Side-chain swaps in a minibinder against archaeal exodeoxyribonuclease XthA

A cysteine on a largely hydrophobic strand lies at the middle of the site examined here on XthA, an archaeal DNA repair nuclease. Around it are a second strand, a helix bearing aromatic residues and loops that include an aspartate and a histidine.

Target sequence: MYLPNGSSNSERQAYKDRWIEDMLIWSKQFIDSDEPALLCGDLNIAHQEDDIWNPSGNRKTSGFLIHEREWFTRLLETGWHDLLRIHVGPGKGPYTWWSNRGRARELDRGWRIDYVLANNAAKPLFRSAEVLREGGLVVSDHAPLIVDLEL

Starting binder, 63 residues: MLRHITIILILLGFDSRIYRFNVPKIEGKKLRVTLDPSRSKDPEDNLKVEIDGEEVEVELQLV

Folding the sequences together gives this model.
């Protein structure tokens, strides 16, 4: 599904909401598979309050809307494992994206919106995950996310 | 053994897309997946895959 250029913010949000629901349904085919699978990329959603530097200021911001966060929870409940959060445990960050405003990268005022999720077959292969905060400096407002598995 | 790991790359944005790619699962080898979402329209620029430190060519297939 493809939005025309010039779409309003509400139209872009409706597109996002439909697309992520379709993706969740599509992704279920990998959950019961014996073949390991990683589901990764930019989901443009911070899952929980620890995934964003300023949760109270962003509850009505796209990427931290309650229905988006609830969708992510449903994605995990289908059987996907959030490898970075599992590896580092509870607590603020690490973040994968920072605005270019107000020295956000320098002050670690970011969002975790890039993910690597594993199905049950892939999870036992997992060894480590990290965010390279020093990477992507002048080239990208995202930091690279690295995941290591042993096959 | 000629098993594989399926890697699914999601690029949520203006023209959100799903790609998939298979990596050989060779027992005992180390797999490193690096995601660097630069907002490029070339999805191979967002994903680097290494087996035992050697970069593997990524041929993503649009879903």
């Amino acid at each position: 599904m493809y939005l025309p250029n010039g779409s309003s913010n509400s139209e872009r949000q409706a597109y996002k909401d439909r697309w992520i629901e379709d993706m969740l349904i599509w992704s279920k085919q990998f959950i019961d598979s014996d073949e390991p699978a990683l589901l990764c990329g930019d989901l443009n959603i911070a899952h929980q309050e620890d995934d964003i530097w300023n949760p109270s200021g962003n509850r009505k911001t796209s990427g931290f809307l309650i229905h988006e966060r609830e969708w992510f929870t449903r994605l995990l409940e289908t059987g996907w494992h959030d490898l970075l959060r599992i590896h580092v445990g509870p607590g603020k960050g690490p973040y994968t994206w920072w605005s270019n405003r107000g020295r956000a990268r320098e002050l670690d005022r970011g969002w975790r919106i890039d993910y690597v999720l594993a199905n049950n077959a892939a999870k036992p292969l997992f060894r480590s995950a990290e965010v390279l905060r020093e990477g992507g400096l002048v080239v990208s407002d995202h930091a690279p996310l690295i995941v290591d598995l042993e096959l | 053994m000629l098993r594989h790991i399926t890697i699914i790359l999601i690029l949520l944005g203006f023209d959100s897309r799903i790609y998939r790619f298979n990596v050989p699962k060779i027992e005992g080898k180390k797999l490193r997946v690096t995601l660097d979402p630069s907002r490029s329209k070339d999805p191979e620029d967002n994903l680097k895959v290494e087996i035992d430190g050697e970069e593997v060519e990524v041929e993503l297939q649009l879903v």

The binder's first strand paired with the target backbone around Cys40, its third paired with target Leu145 through Leu151, and its second lay against target Trp19 and Trp26. All structures and outcomes described here are computed predictions, untested by experiment. Each design applied swaps to the current lead, meaning the best binder so far, and was compared with it.

The first design carried Leu11→Pro + Leu31→Phe. Leu11, on the first strand, had grazed target Asp42, and Leu31, on the third, had rested against target Leu151. It ranked worse than the start. Phe31 added side-chain contact with target Leu149, but binder Leu12 lost target Trp19 and Leu43, possibly because proline distorted the strand.

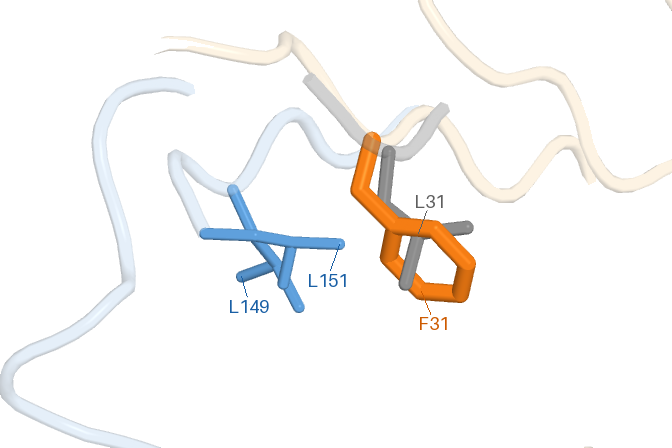
Leu31→Phe is shown with the old side chain gray, the new one orange and target Leu149 and Leu151 blue. These views use one predicted model apiece and draw its polar contacts as dashes; the text follows the consensus of the predictions, so the two can differ.

Arg32→Leu + Leu35→Ala altered the third strand, where Arg32 formed a salt bridge with target Asp148 and Leu35 nestled against target Cys40 and Leu145. This design ranked far worse. The bridge disappeared and the small alanine hardly reached the target; either loss could have been responsible.

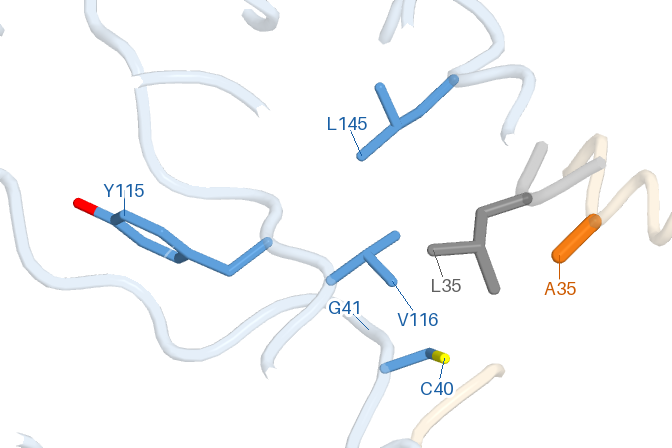
Leu35→Ala is shown near target Cys40, Val116 and Leu145.

Phe14→Thr + Lys30→Ser replaced a loop residue touching target Arg12 and a third-strand residue skimming target Leu149. The pair ranked better and became the current lead. Thr14 made no lasting contact and Ser30 only marginal ones, while binder Arg32 settled against target Asp148. These small changes did not clearly explain the gain.

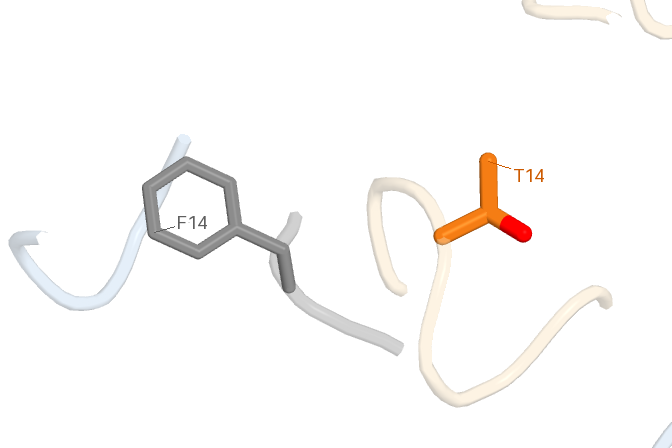
Phe14→Thr is shown with the old binder overlaid on the new pose and no target residue nearby.

In Lys25→Glu + Glu27→Leu, the second-strand lysine had lain against target Pro36, Leu125 and Leu151, and the loop glutamate had brushed that same Leu151. The result ranked far worse. Glu25 held none of those contacts and the binder shifted, suggesting that a carboxylate suited this hydrophobic patch poorly.

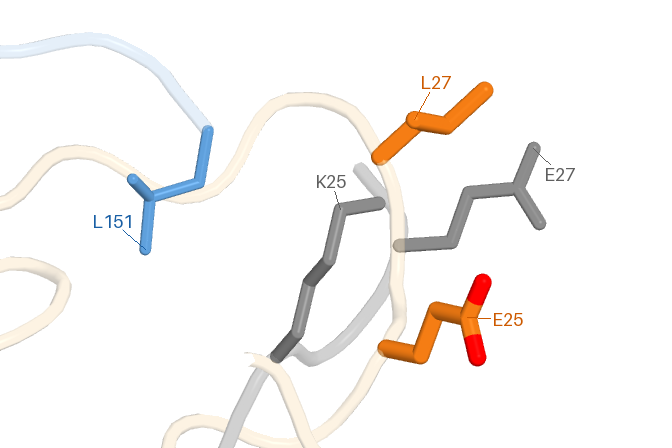
Lys25→Glu + Glu27→Leu is shown by target Leu151, with the old binder overlaid on the new pose.

Glu27→Lys + Lys29→Gln changed two neighbors of target Leu151, the latter hydrogen-bonded to it through the backbone. This too ranked far worse. Local contacts persisted, but the binder moved and its Thr6 lost backbone pairing with target Pro36 and Leu38. The swapped residues' own contacts offered no explanation.

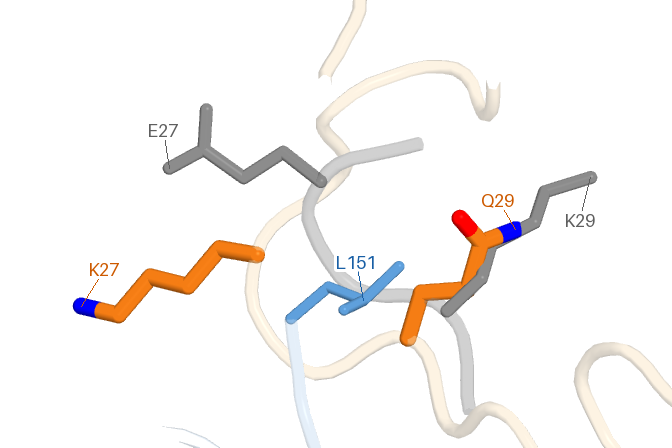
Glu27→Lys + Lys29→Gln is shown beside target Leu151.

Arg3→Pro + Lys25→Tyr replaced a loop arginine bonded to the backbone of target Asp34, along with the lysine on the hydrophobic patch. The ranking was essentially unchanged, and the current lead stayed. Pro3 made no stable contact and Tyr25 kept only target Leu151, so the lost interactions appeared dispensable.

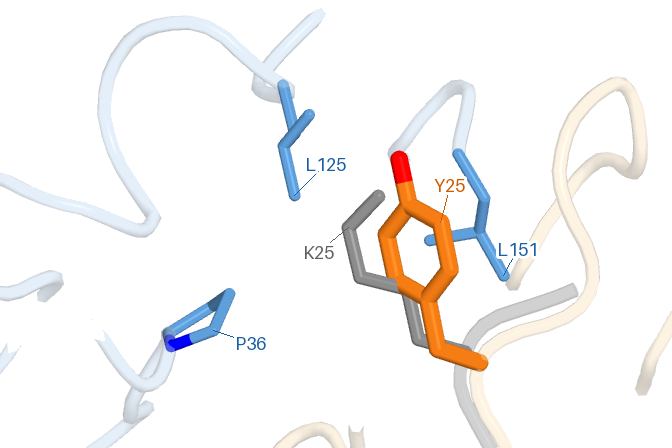
Lys25→Tyr is shown with target Pro36, Leu125 and Leu151.

Next came Ile8→Asn + Asp15→Glu + Pro24→Ala + Arg39→Met. Only first-strand Ile8 had been substantially engaged, against target Trp26, Phe30 and Leu39. The design ranked worse. The strand slid two residues along the target, and Asn8 hydrogen-bonded to target Glu35. A polar side chain probably served this nonpolar face less well.

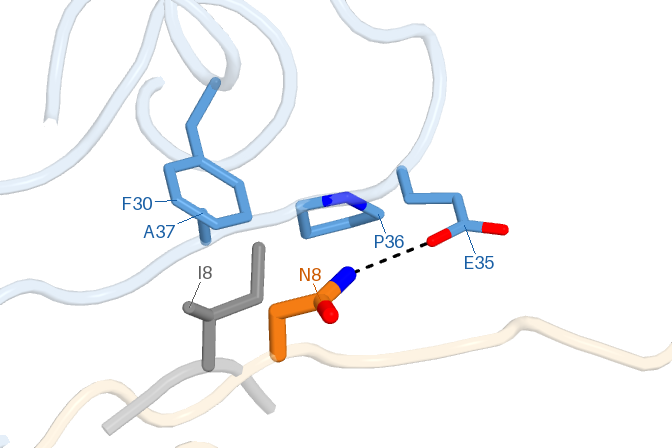
Ile8→Asn is shown near target Phe30 and Glu35, with the old binder overlaid on the new pose.

Ile5→Leu + Ile8→Leu + Ile18→Leu + Leu35→Arg changed isoleucines facing target Pro36 or the aromatic helix, and a leucine now seated on target Cys40, Gly41 and Val116. The combination ranked far worse. Leu8 preserved its contacts, Leu18 lost target Trp19, and Arg35 traded target Cys40 and Val116 for a salt bridge with target Asp114. The bridge apparently could not offset the lost hydrophobic packing.

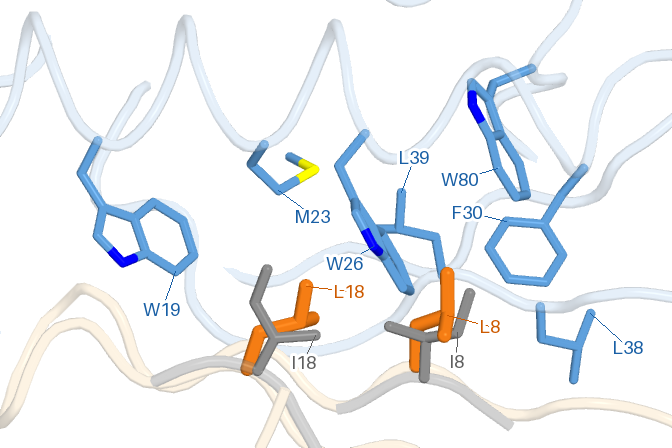
Ile8→Leu + Ile18→Leu is shown against target Trp19, Trp26, Phe30 and Leu39.

In Arg17→Tyr + Ile26→Tyr + Leu35→His + Asp36→Met, two peripheral second-strand residues changed along with the leucine over target Cys40 and a loop aspartate touching target Pro144. It ranked worse. Tyr26 gained a firmer contact with target Leu151, but Met36 disengaged and His35 lost target Cys40 and Val116, perhaps being too polar for that spot.

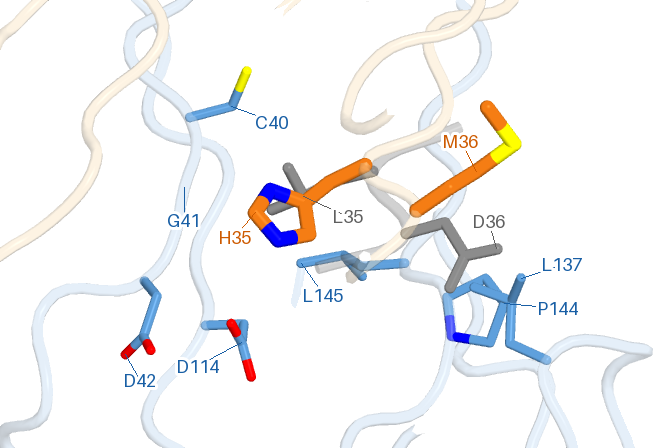
Leu35→His + Asp36→Met is shown near target Cys40, Gly41 and Pro144.

Ile8→Tyr + Asp15→Glu + Glu27→Asp + Leu35→Tyr exchanged two lightly engaged loop acids and the aliphatic residues facing target Trp26 and Cys40. A worse ranking followed. The first strand slid, taking Tyr8 to target Phe30, Glu35 and Ala37, while Tyr35 reached target Asp114 but lost Val116. The rings may have been too bulky.

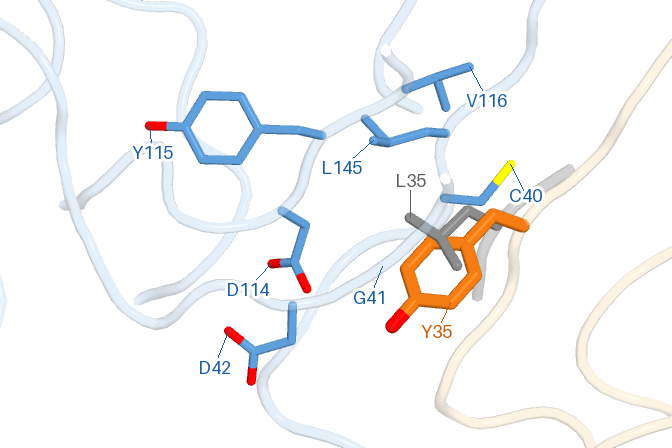
Leu35→Tyr is shown among target Cys40, Asp114 and Leu145.

Leu11→Met + Glu27→Phe + Leu35→Glu + Val63→Pro involved two residues with little target contact, the leucine over target Cys40, and the terminal valine on target Trp26. This set ranked far worse. The binder shifted, Pro63 came away, and Glu35 sat near target Asp114, plausibly replacing hydrophobic contact with charge repulsion.

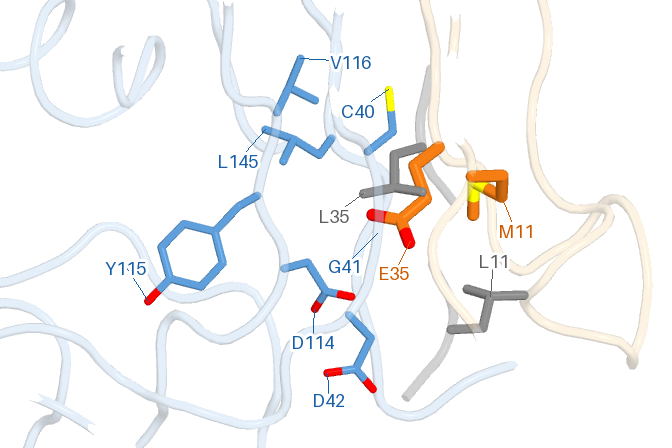
Leu11→Met + Leu35→Glu is shown near target Cys40, Asp42 and Asp114.

Before Ile8→Thr + Arg20→Lys + Lys29→Glu + Val33→Pro, the first two residues had bordered target Phe30, and the other two had paired with the backbone of target Leu151 and Val147. The design ranked far worse. Both pairings survived, but the first strand slid and Thr8 bonded to target Glu35. Reduced hydrophobicity at binder position 8 or strain from proline may have contributed.

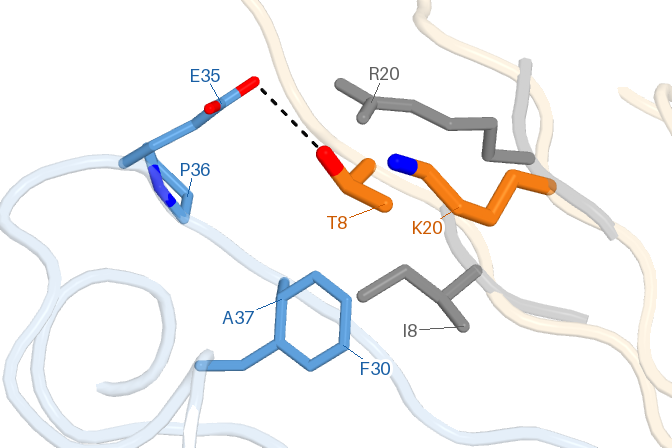
Ile8→Thr + Arg20→Lys is shown near target Phe30 and Glu35, with the old binder overlaid on the new pose.

Ser16→Gly + Lys25→Val + Asp36→Trp + Pro37→Glu spanned the site. Ser16 had touched target Tyr15 and Trp19, Lys25 the hydrophobic patch, Asp36 target Pro144, and Pro37 target Asp42, Asp114 and His142. This design ranked better and became the current lead. Trp36 spread across target Gly136, Val139, Ser140, Ala143 and Pro144. Glu37 hydrogen-bonded to target Ser140 and His142 despite the nearby aspartates, Gly16 bonded through its backbone to target Trp19, and Val25 retained target Leu151. Broader coverage of the target loop was a likely benefit, although no swap was isolated. The first strand slid here too, so that movement alone did not dictate a poor result.

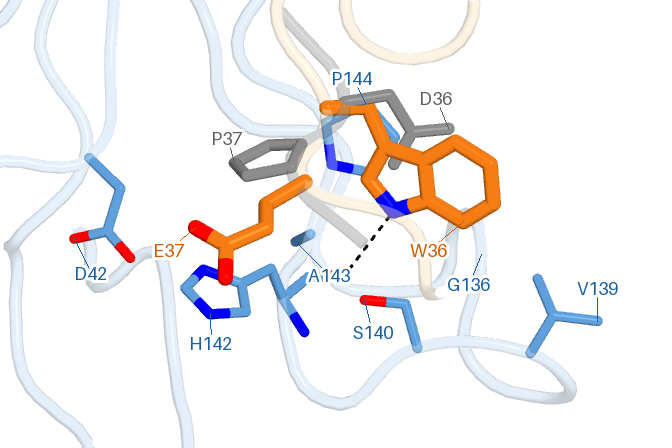
Asp36→Trp + Pro37→Glu is shown with target Asp42, Val139, Ser140, His142 and Pro144.

Leu9→Phe + Leu12→Phe modified the repositioned first strand, where Leu9 met target Leu38 and Leu12 sat among target Trp19, Met23, Leu39, Gly41 and Leu43. The pair ranked worse. Phe9 merely grazed target Cys40, and Phe12 kept only target Trp19, losing its backbone pairing. The larger rings probably did not fit.

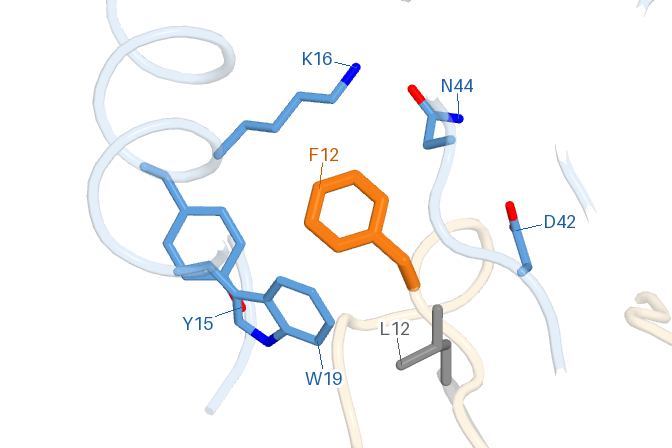
Leu12→Phe is shown near target Tyr15, Lys16 and Trp19, with the old binder overlaid on the new pose.

Leu31→Arg + Trp36→Tyr replaced the leucine against target Leu149 and the tryptophan across the target loop. It also ranked worse. Arg31 retained only backbone pairing, and Tyr36 touched only target Pro144. Reduced nonpolar contact at either position could account for the decline.

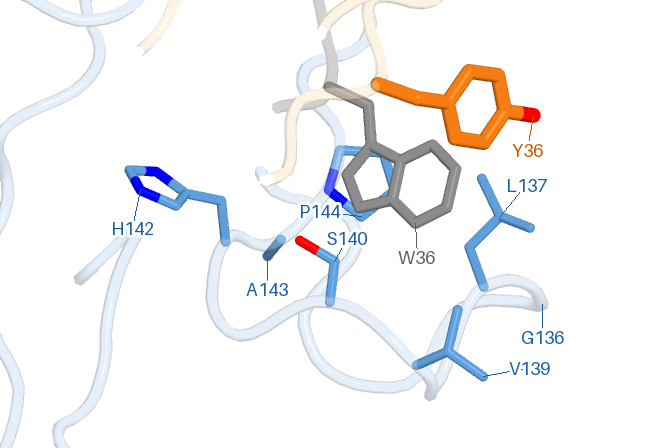
Trp36→Tyr is shown beside target Val139, His142 and Pro144.

Trp36→Ala + Glu37→Ile changed both loop residues bonded to target His142. The design ranked about level with the current lead and was not adopted. Ala36 gave up nearly all contact, while Ile37 lay against target Gly41, Asp42, Asp114 and His142. Removing a negative charge near the aspartates may have compensated for losing tryptophan.

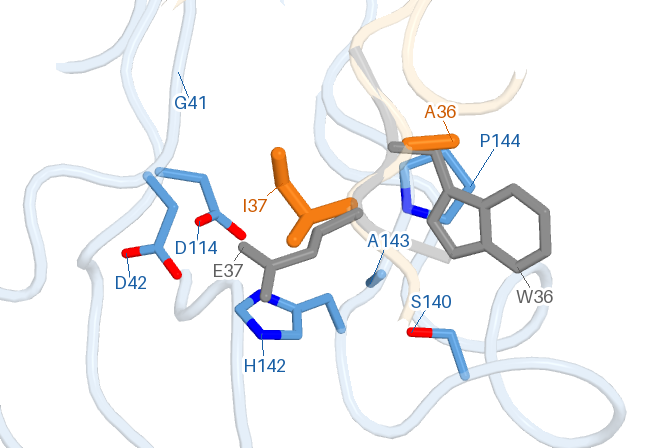
Trp36→Ala + Glu37→Ile is shown with target Asp42, Asp114, His142 and Pro144.

In Ile10→Lys + Leu12→Ile + Glu27→Asp + Leu35→Glu, Ile10 had covered target Trp26, Phe30 and Leu39, Leu12 and Leu35 had flanked target Cys40, and Glu27 had been peripheral. The outcome was a far worse ranking. The first strand slid back, Lys10 reached target Trp19 instead, and Ile12 left the helix. Glu35 again approached target Asp114. Charges at two hydrophobic positions were the probable cause.

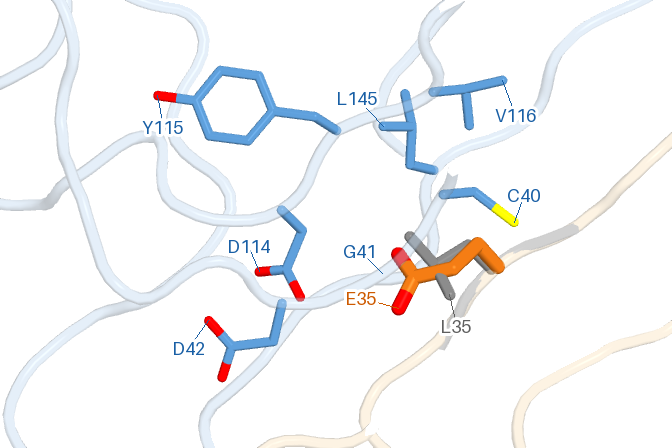
Leu35→Glu is shown near target Cys40, Gly41 and Asp114.

The best design overall combined Phe14→Thr + Ser16→Gly + Lys25→Val + Lys30→Ser + Asp36→Trp + Pro37→Glu. It ranked far better than the start, and its interface was predicted with confidence.

Final sequence: MLRHITIILILLGTDGRIYRFNVPVIEGKSLRVTLWESRSKDPEDNLKVEIDGEEVEVELQLV

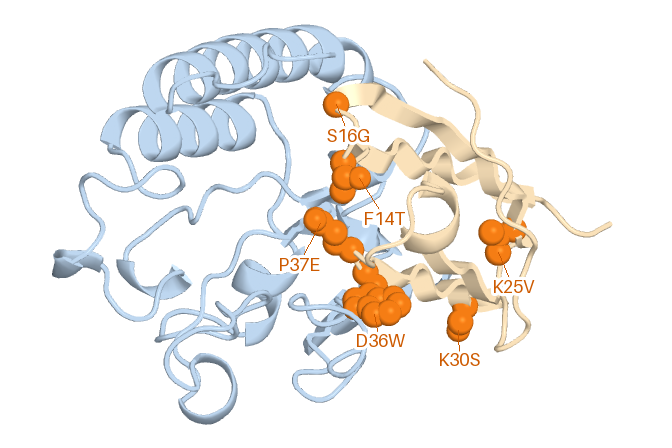
The final complex is shown with the target pale blue, the binder pale orange and side chains differing from the start as orange spheres.

The predictions favored a binder that paired its backbone with both target strands and covered them with aliphatic side chains. Binder Ile8, Ile10, Leu12 and Ile18 faced the aromatic helix, Leu31 met target Leu149, Arg32 bridged to target Asp148, and Leu35 covered target Cys40 and Val116. Every design replacing Leu35 ranked worse or far worse, though always with other swaps present. Near target His142, the predictions favored tryptophan at binder position 36 with glutamate at 37, or about equally alanine with isoleucine. Judging from these combined swaps, the things to avoid in the binder were charge at positions 10, 31 and 35, an acid at 25, polar residues at 8, bulky rings at 9, 12 and 35, and proline within the pairing strands.